A binder for this site on a heme-degrading domain-containing protein from the Terrabacteria group faces a mixed surface. Aromatic and aliphatic side chains lie beside charged groups and loops with exposed backbone, so the binder must cover the greasy parts without stranding polar groups away from water.

Target sequence: MNILGGFIMCENLNILKKQEELLQFDHFSNNDAFELGSFMVSYARKHNITIAVSIRLNNGCILFQHCPDGTNLLNQKWMERKFNSVKLMERSSLLSTFTFEHDKDTLETHALSNKDYALCGGGFPIRIKDSQTVIGVIIASNLYHISDHEFIISCLKEYLNCPDAPAFPYTLPE

Starting design, a helical minibinder of 81 residues: SEEVDELIRFGELFERAMFDDEAEEEKIALARELGLSPLSYPRAYFFGLAITGRSADPTFRRFAERADDPDVVRAFLRKLS

The two are predicted to dock like this:
């Protein structure tokens, strides 16, 4: 990694950490999952985005899921792998992706399989503000992994009325 | 081109490997031939979806339109290694 690449990587990590610091919940009940999930589905429809959404507790209970036309079982396998990553690491799956890349770490070092865990964007922790406890995961799947992540961020910025949360800049693949 | 075909095959193996351990071994072997690091597998997969018209994400539209050019595909693969 050249010097410019090292600077960009550190900035990416800081942006993602800032998103997680600002986009936290005062409380989160099962009914809150329906309200947030419904908002996210409406947001996707308004912006002509086809994306599967799931909200789950860390014990595996699915509190909300919507899999629109154009999504299928592969999207759901992606959501399972993203869920596992956020549940274990208690960070967004995109933050974990860049953290592993920065640290030159691998899933194998932690005895984890690429089959069961996804190091890619599209999973975001439900963190309770006062306790900092992560109780569940917001998951999106169908787009490029950074776009899946930023879909969640865009929804949360509006839903939680947190306009100061930064967007993550991403570069198109060459 | 050969590079495009191999990337499409990687995407197919990636999907199958979610269900089949034999495909997992084939995926890893092909990734090694392509010089893909494991952290780059999702990016390679999503690019393959775009070039086969299976992606709903406009992020890759411009790049996918040029995927007939083997130099474009090779440049992308080098960024993933």
């Amino acid at each position: 990694m050249n010097i410019l690449g090292g600077f960009i990587m550190c900035e990416n990590l800081n942006i993602l950490k800032k998103q997680e610091e600002l986009l936290q919940f005062d409380h989160f009940s099962n009914n809150d999952a329906f309200e947030l999930g419904s908002f996210m589905v409406s947001y996707a429809r308004k912006h002509n985005i086809t994306i599967a959404v799931s909200i789950r507790l860390n014990n595996g209970c699915i509190l909300f899921q919507h899999c629109p036309d154009g999504t299928n079982l592969l999207n759901q396998k992606w959501m399972e792998r993203k869920f596992n990553s956020v549940k274990l690491m208690e960070r967004s799956s995109l933050l974990s992706t860049f953290t592993f890349e920065h640290d030159k770490d691998t899933l194998e070092t932690h005895a984890l399989s690429n089959k069961d865990y996804a190091l890619c964007g599209g999973g975001f922790p439900i963190r309770i503000k006062d306790s900092q406890t992560v109780i569940g995961v917001i998951i999106a799947s169908n787009l490029y992994h950074i776009s899946d992540h930023e879909f969640i961020i865009s929804c949360l910025k509006e839903y939680l009325n947190c306009p100061d949360a930064p967007a993550f800049p991403y570069t198109l693949p060459e | 081109s050969e590079e495009v075909d191999e990337l499409i095959r990687f995407g197919e193996l990636f999907e199958r490997a979610m269900f089949d351990d034999e495909a997992e071994e084939e995926k890893i072997a092909l990734a090694r031939e392509l010089g893909l690091s494991p952290l780059s597998y999702p990016r390679a997969y999503f690019f393959g979806l775009a070039i086969t018209g299976r992606s709903a994400d406009p992020t890759f539209r411009r790049f996918a339109e040029r995927a007939d050019d083997p130099d474009v595909v090779r440049a992308f693969l080098r960024k993933l290694s």

Every structure and effect described here comes from computational prediction, and none is measured.

At the start, binder helix 1 lies against the target helix bearing L74, K77 and W78. Binder helix 3 spans the target's W78 and Y144, while helices 4 and 5 meet the target's tail, L172 to E174. Each mutant is made from, and compared with, the working design, meaning the best so far.

## D57M and F60H

Predicted binding is greatly reduced by D57M with F60H. In the working design, loop residue D57 hydrogen-bonds to the target's S147 and Y144 backbone, while F60 in helix 4 rests against Y144. Methionine cannot replace those bonds and histidine is more polar than phenylalanine, so either change could be responsible. The mutant cannot be placed reliably on the target.

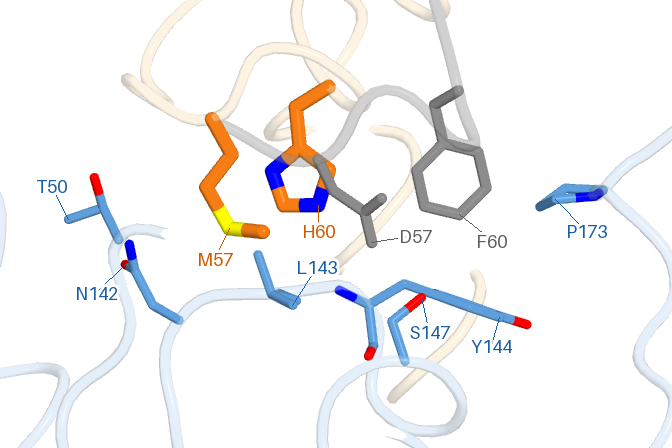
D57M and F60H, laid onto the earlier design's pose near target L143, Y144 and S147, with old side chains gray, new ones orange and target residues blue. In every panel, a dashed line is a polar contact in that particular model; the description keeps to bonds found in a majority of the models.

## T59P

T59P, near the beginning of helix 4, is predicted to be harmful. The threonine touches target L172, but the mutant's placement is uncertain, so contacts do not explain the loss.

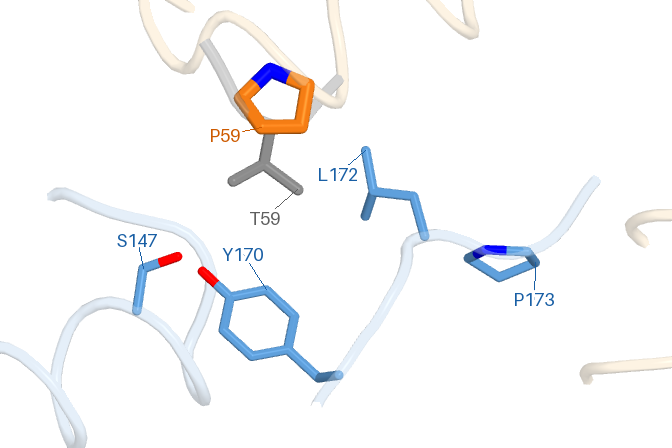
T59P beside target Y170, L172 and P173.

## F63Y

With F63Y in helix 4, predicted binding is reduced. F63 only grazes target P173. The added hydroxyl may be awkward to accommodate, though there is no dependable model of the complex to confirm this.

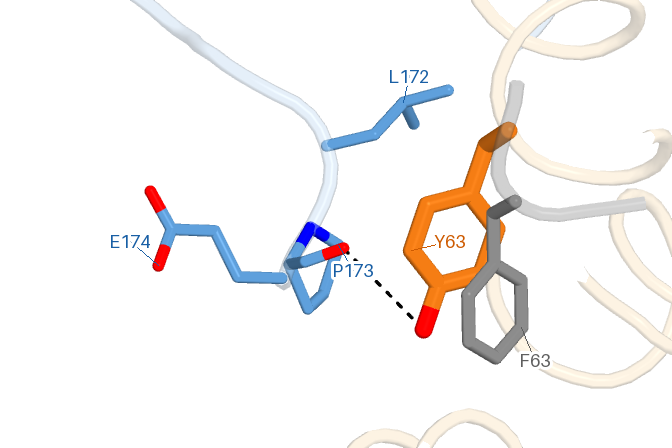
F63Y near target L172, P173 and E174.

## L39R and R43Y

Together, L39R and R43Y in helix 3 are predicted to be very harmful. L39 sits among target F100, E101 and L119, and R43 lies against Y144. The mutant has no clear binding arrangement. A charge in leucine's largely nonpolar setting is a plausible cost, but it cannot be separated from the effect of the tyrosine.

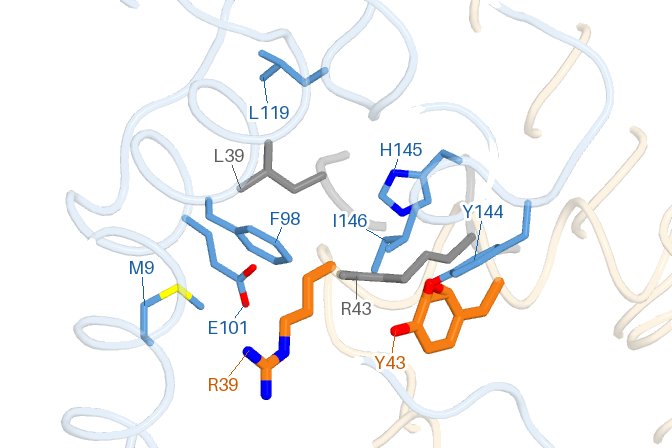
L39R and R43Y with target F98, E101, L119 and Y144.

## F19A and F76N

Combining F19A and F76N sharply reduces predicted binding. F19 in helix 1 covers target L73 and K77, and F76 in helix 5 meets P173. Losing both rings probably strips nonpolar contact from two separate patches, although the mutant's position is unresolved.

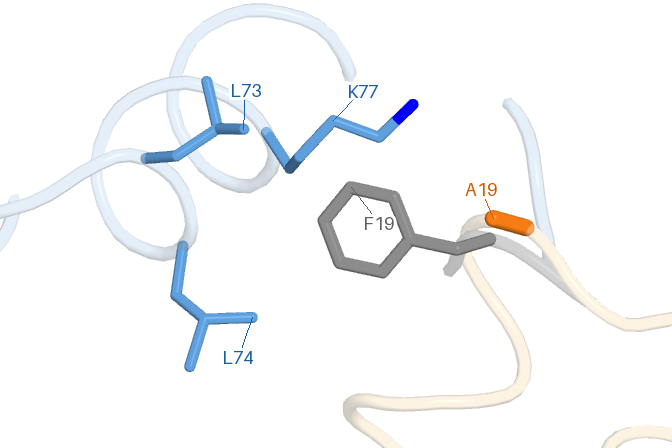
F19A, laid onto the earlier design's pose beside target L73, L74 and K77.

## R43T and F46Q

Predicted binding is greatly improved by R43T with F46Q, and this mutant replaces the start as the working design. Both positions are in helix 3. Where R43 leans on target Y144, T43 hydrogen-bonds to it. Q46 gives up phenylalanine's contacts with target W78 and H145, stays against Y144 and hydrogen-bonds to the L143 backbone.

Elsewhere, binder E24 gains a hydrogen bond to target N114, and binder L39 trades target F100 and L119 for F98. Satisfying polar groups on the target loop may explain the gain, but neither change is tested alone.

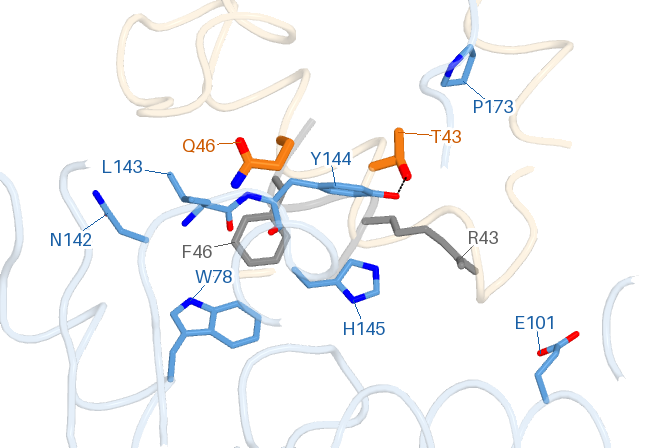
R43T and F46Q among target W78, L143, Y144 and H145.

## T59P with T43 and Q46 in place

This time T59P is predicted to be helpful, and it is kept. Proline touches target L172 as threonine does. Binder F60 gains contact with target P173, while binder K79 loses P173 and E174. Proline is often tolerated in a helix's first turn, and its opposite outcomes suggest that its value here depends on how the surrounding interface sits.

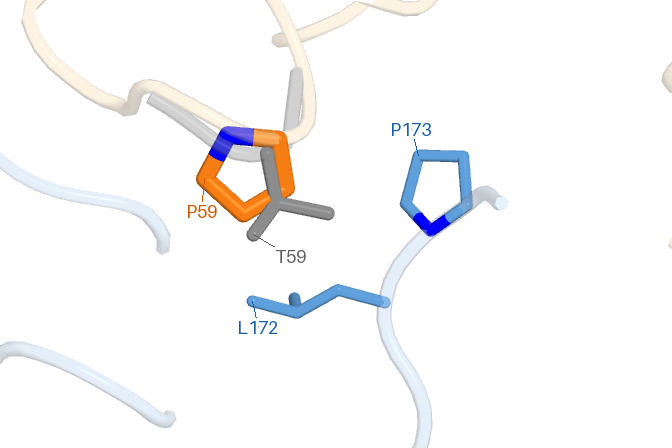
T59P next to target L172 and P173.

## E24H and D57S

E24H with D57S leaves predicted binding essentially unchanged, and the pair is not kept. In helix 2, H24 still touches target N114 but hydrogen-bonds to E108 instead. S57 retains the bond to the target's Y144 backbone but loses the packing against L143 and Y144, and binder Q46 loses its bond to L143. A small polar residue seems adequate at 57, unless the two changes offset each other.

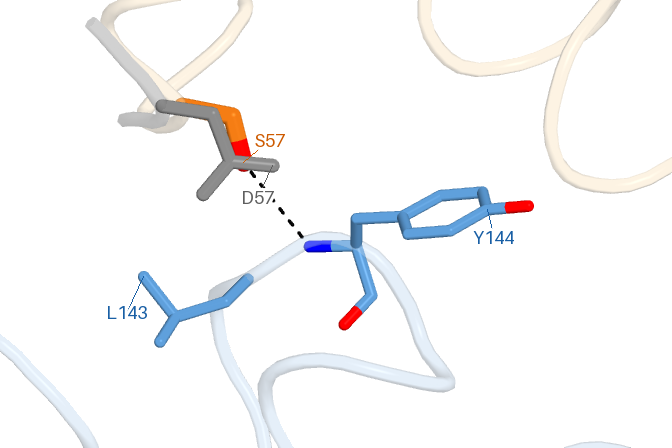
D57S beside target L143 and Y144.

## D21E

Predicted binding is much reduced by D21E in helix 2. D21 hydrogen-bonds to target S113 and forms a salt bridge with K115. Glutamate keeps the charge but adds a methylene, and the mutant finds no convincing fit, which suggests that reach matters here.

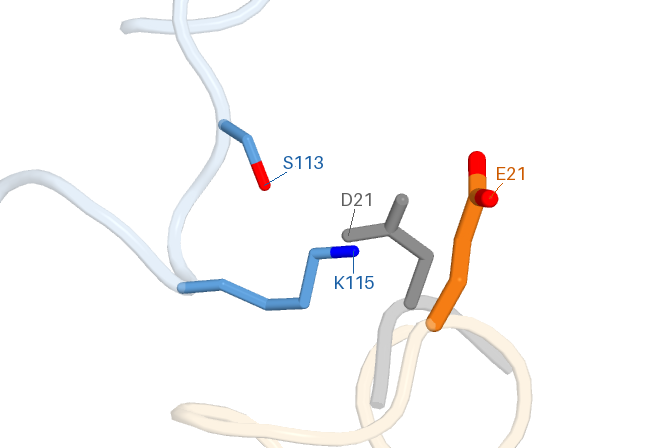
D21E, laid onto the earlier design's pose near target S113 and K115.

## F19W and P59I

The F19W and P59I pair is predicted to be harmful. W19 keeps phenylalanine's contacts with target L74 and K77, and I59 reaches Y170 as well as L172. Hydrogen bonds to target Y144 and S147 appear, but the binder backbone at A17 and M18 loses its bonds to target N114 and K77. The larger ring may displace helix 1, though P59I could also contribute.

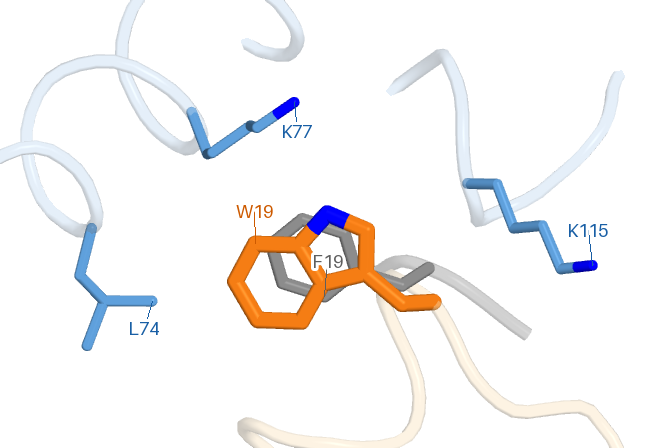
F19W with target L74, K77 and K115.

## P42R and Q46L

A large reduction in predicted binding follows P42R with Q46L, both in helix 3. P42 sits against target H145, where a long, charged arginine may not fit, and leucine cannot make Q46's bond to the target's L143 backbone. Without a trustworthy model of the complex, both explanations remain tentative.

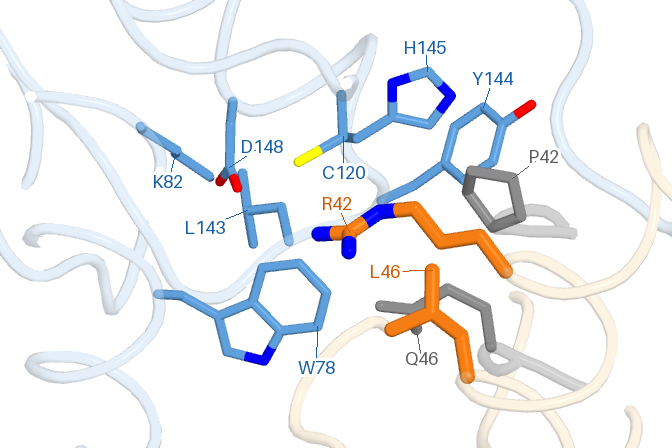
P42R and Q46L near target W78, L143, Y144 and H145.

## F14V and T43L

F14V with T43L improves predicted binding, and both join the working design. In helix 1, the smaller V14 still touches target W78, although binder M18 loses target L74. L43 exchanges threonine's hydrogen bond to target Y144 for nonpolar contact with Y144 and P173. Bridging those rings may be the benefit, but its share is not isolated.

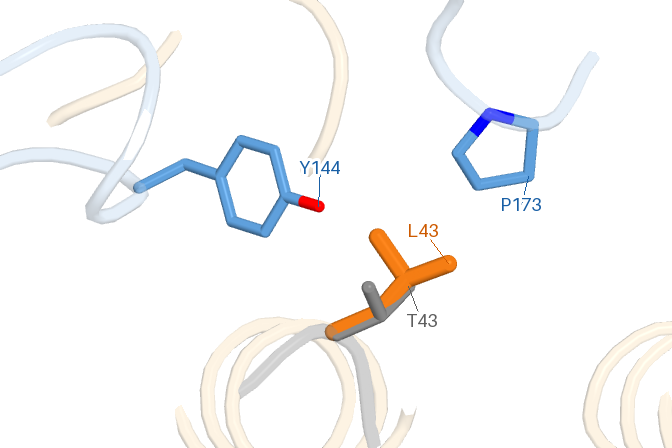
T43L beside target Y144 and P173.

## M18I and F60K

M18I and F60K together are predicted to be very harmful. M18 in helix 1 lies across target K77, W78 and R81, and F60 contacts Y144, L172 and P173. Isoleucine alters the shape at one patch and lysine brings charge to the other. Where this mutant sits is unclear.

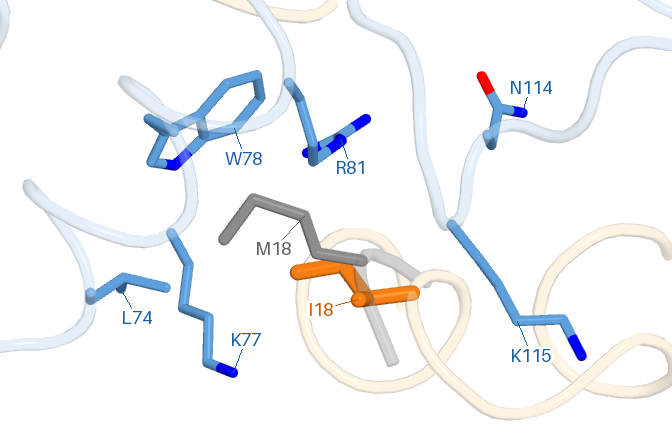
M18I near target K77, W78 and R81.

## M18I alone

By itself, M18I greatly reduces predicted binding, so F60K is not needed to account for the previous loss. Isoleucine touches the same target residues as methionine, but its neighbours suffer: binder A17 loses its backbone bond to target N114, F19 leaves L74, and D21 no longer rests against K115. Branching near the backbone probably seats helix 1 less well than flexible methionine does.

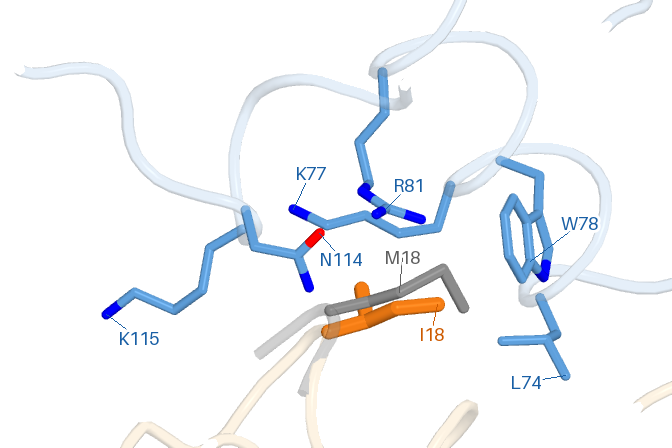
M18I with target K77, W78, R81, N114 and K115.

## E24F and D57M

Pairing E24F with D57M is predicted to be strongly harmful. E24 hydrogen-bonds to target N114 and D57 to the Y144 backbone, and neither replacement can do the same. No reliable complex emerges. Both mutants containing D57M fare badly, which casts suspicion on it, but each carries a second change.

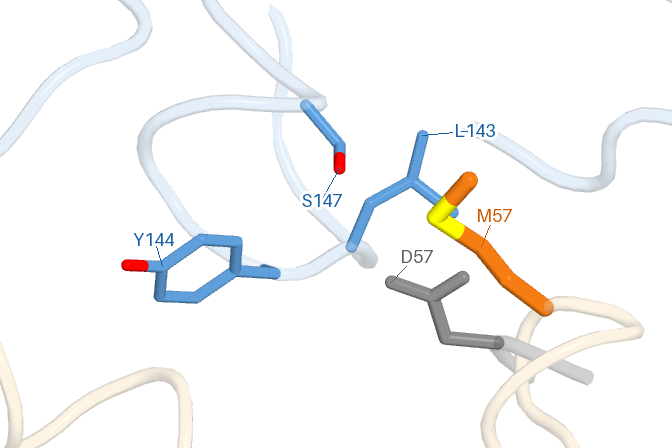
D57M near target L143, Y144 and S147.

## K27Q and Q46F

With K27Q and Q46F, predicted binding is greatly reduced. Position 27 in helix 2 only brushes target N114, before and after. F46 lies against target L143, Y144 and H145 but lacks glutamine's backbone bond, and binder A17 loses its bond to N114 as the bonds from E24 rearrange. Q46F is the likelier cause, in line with the earlier gain when glutamine enters.

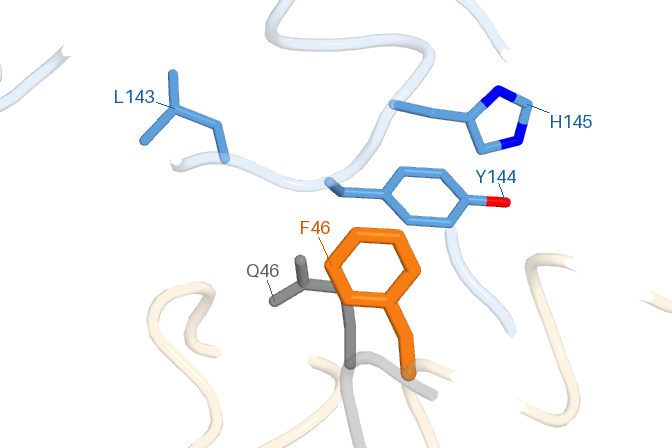
Q46F beside target L143, Y144 and H145.

## The resulting design

The best design overall carries F14V, R43L, F46Q and T59P, and its predicted binding is greatly improved over the start.

Its sequence: SEEVDELIRFGELVERAMFDDEAEEEKIALARELGLSPLSYPLAYQFGLAITGRSADPPFRRFAERADDPDVVRAFLRKLS

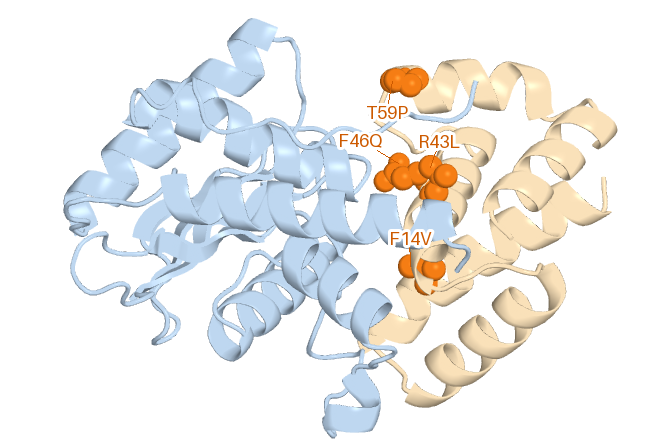
The whole final complex, with the target pale blue, the binder pale orange and the side chains that differ from the start as orange spheres.

Along the target helix from L74 to R81, the predictions favor nonpolar cover from the binder: unbranched M18, flanked by F19 and by a residue at 14 that can be as small as valine. At the target loop from S113 to K115, they favor polar partners, above all the short acid D21, supported by E24 and the A17 backbone.

Around target L143 and Y144, the preferred binder offers hydrogen bonds to the backbone from Q46 and a small polar residue at 57. Binder L43, P59, F60, F63 and F76 provide nonpolar contact across Y144 and the target's tail, with proline favored only once helix 3 is changed.

The clearest changes to avoid are isoleucine at 18, a longer acid at 21 and tyrosine at 63. On the weaker evidence of paired changes, the predictions also disfavor nonpolar residues at 46 and 57, arginine at 39 or 42, and removing the rings at 19 and 76.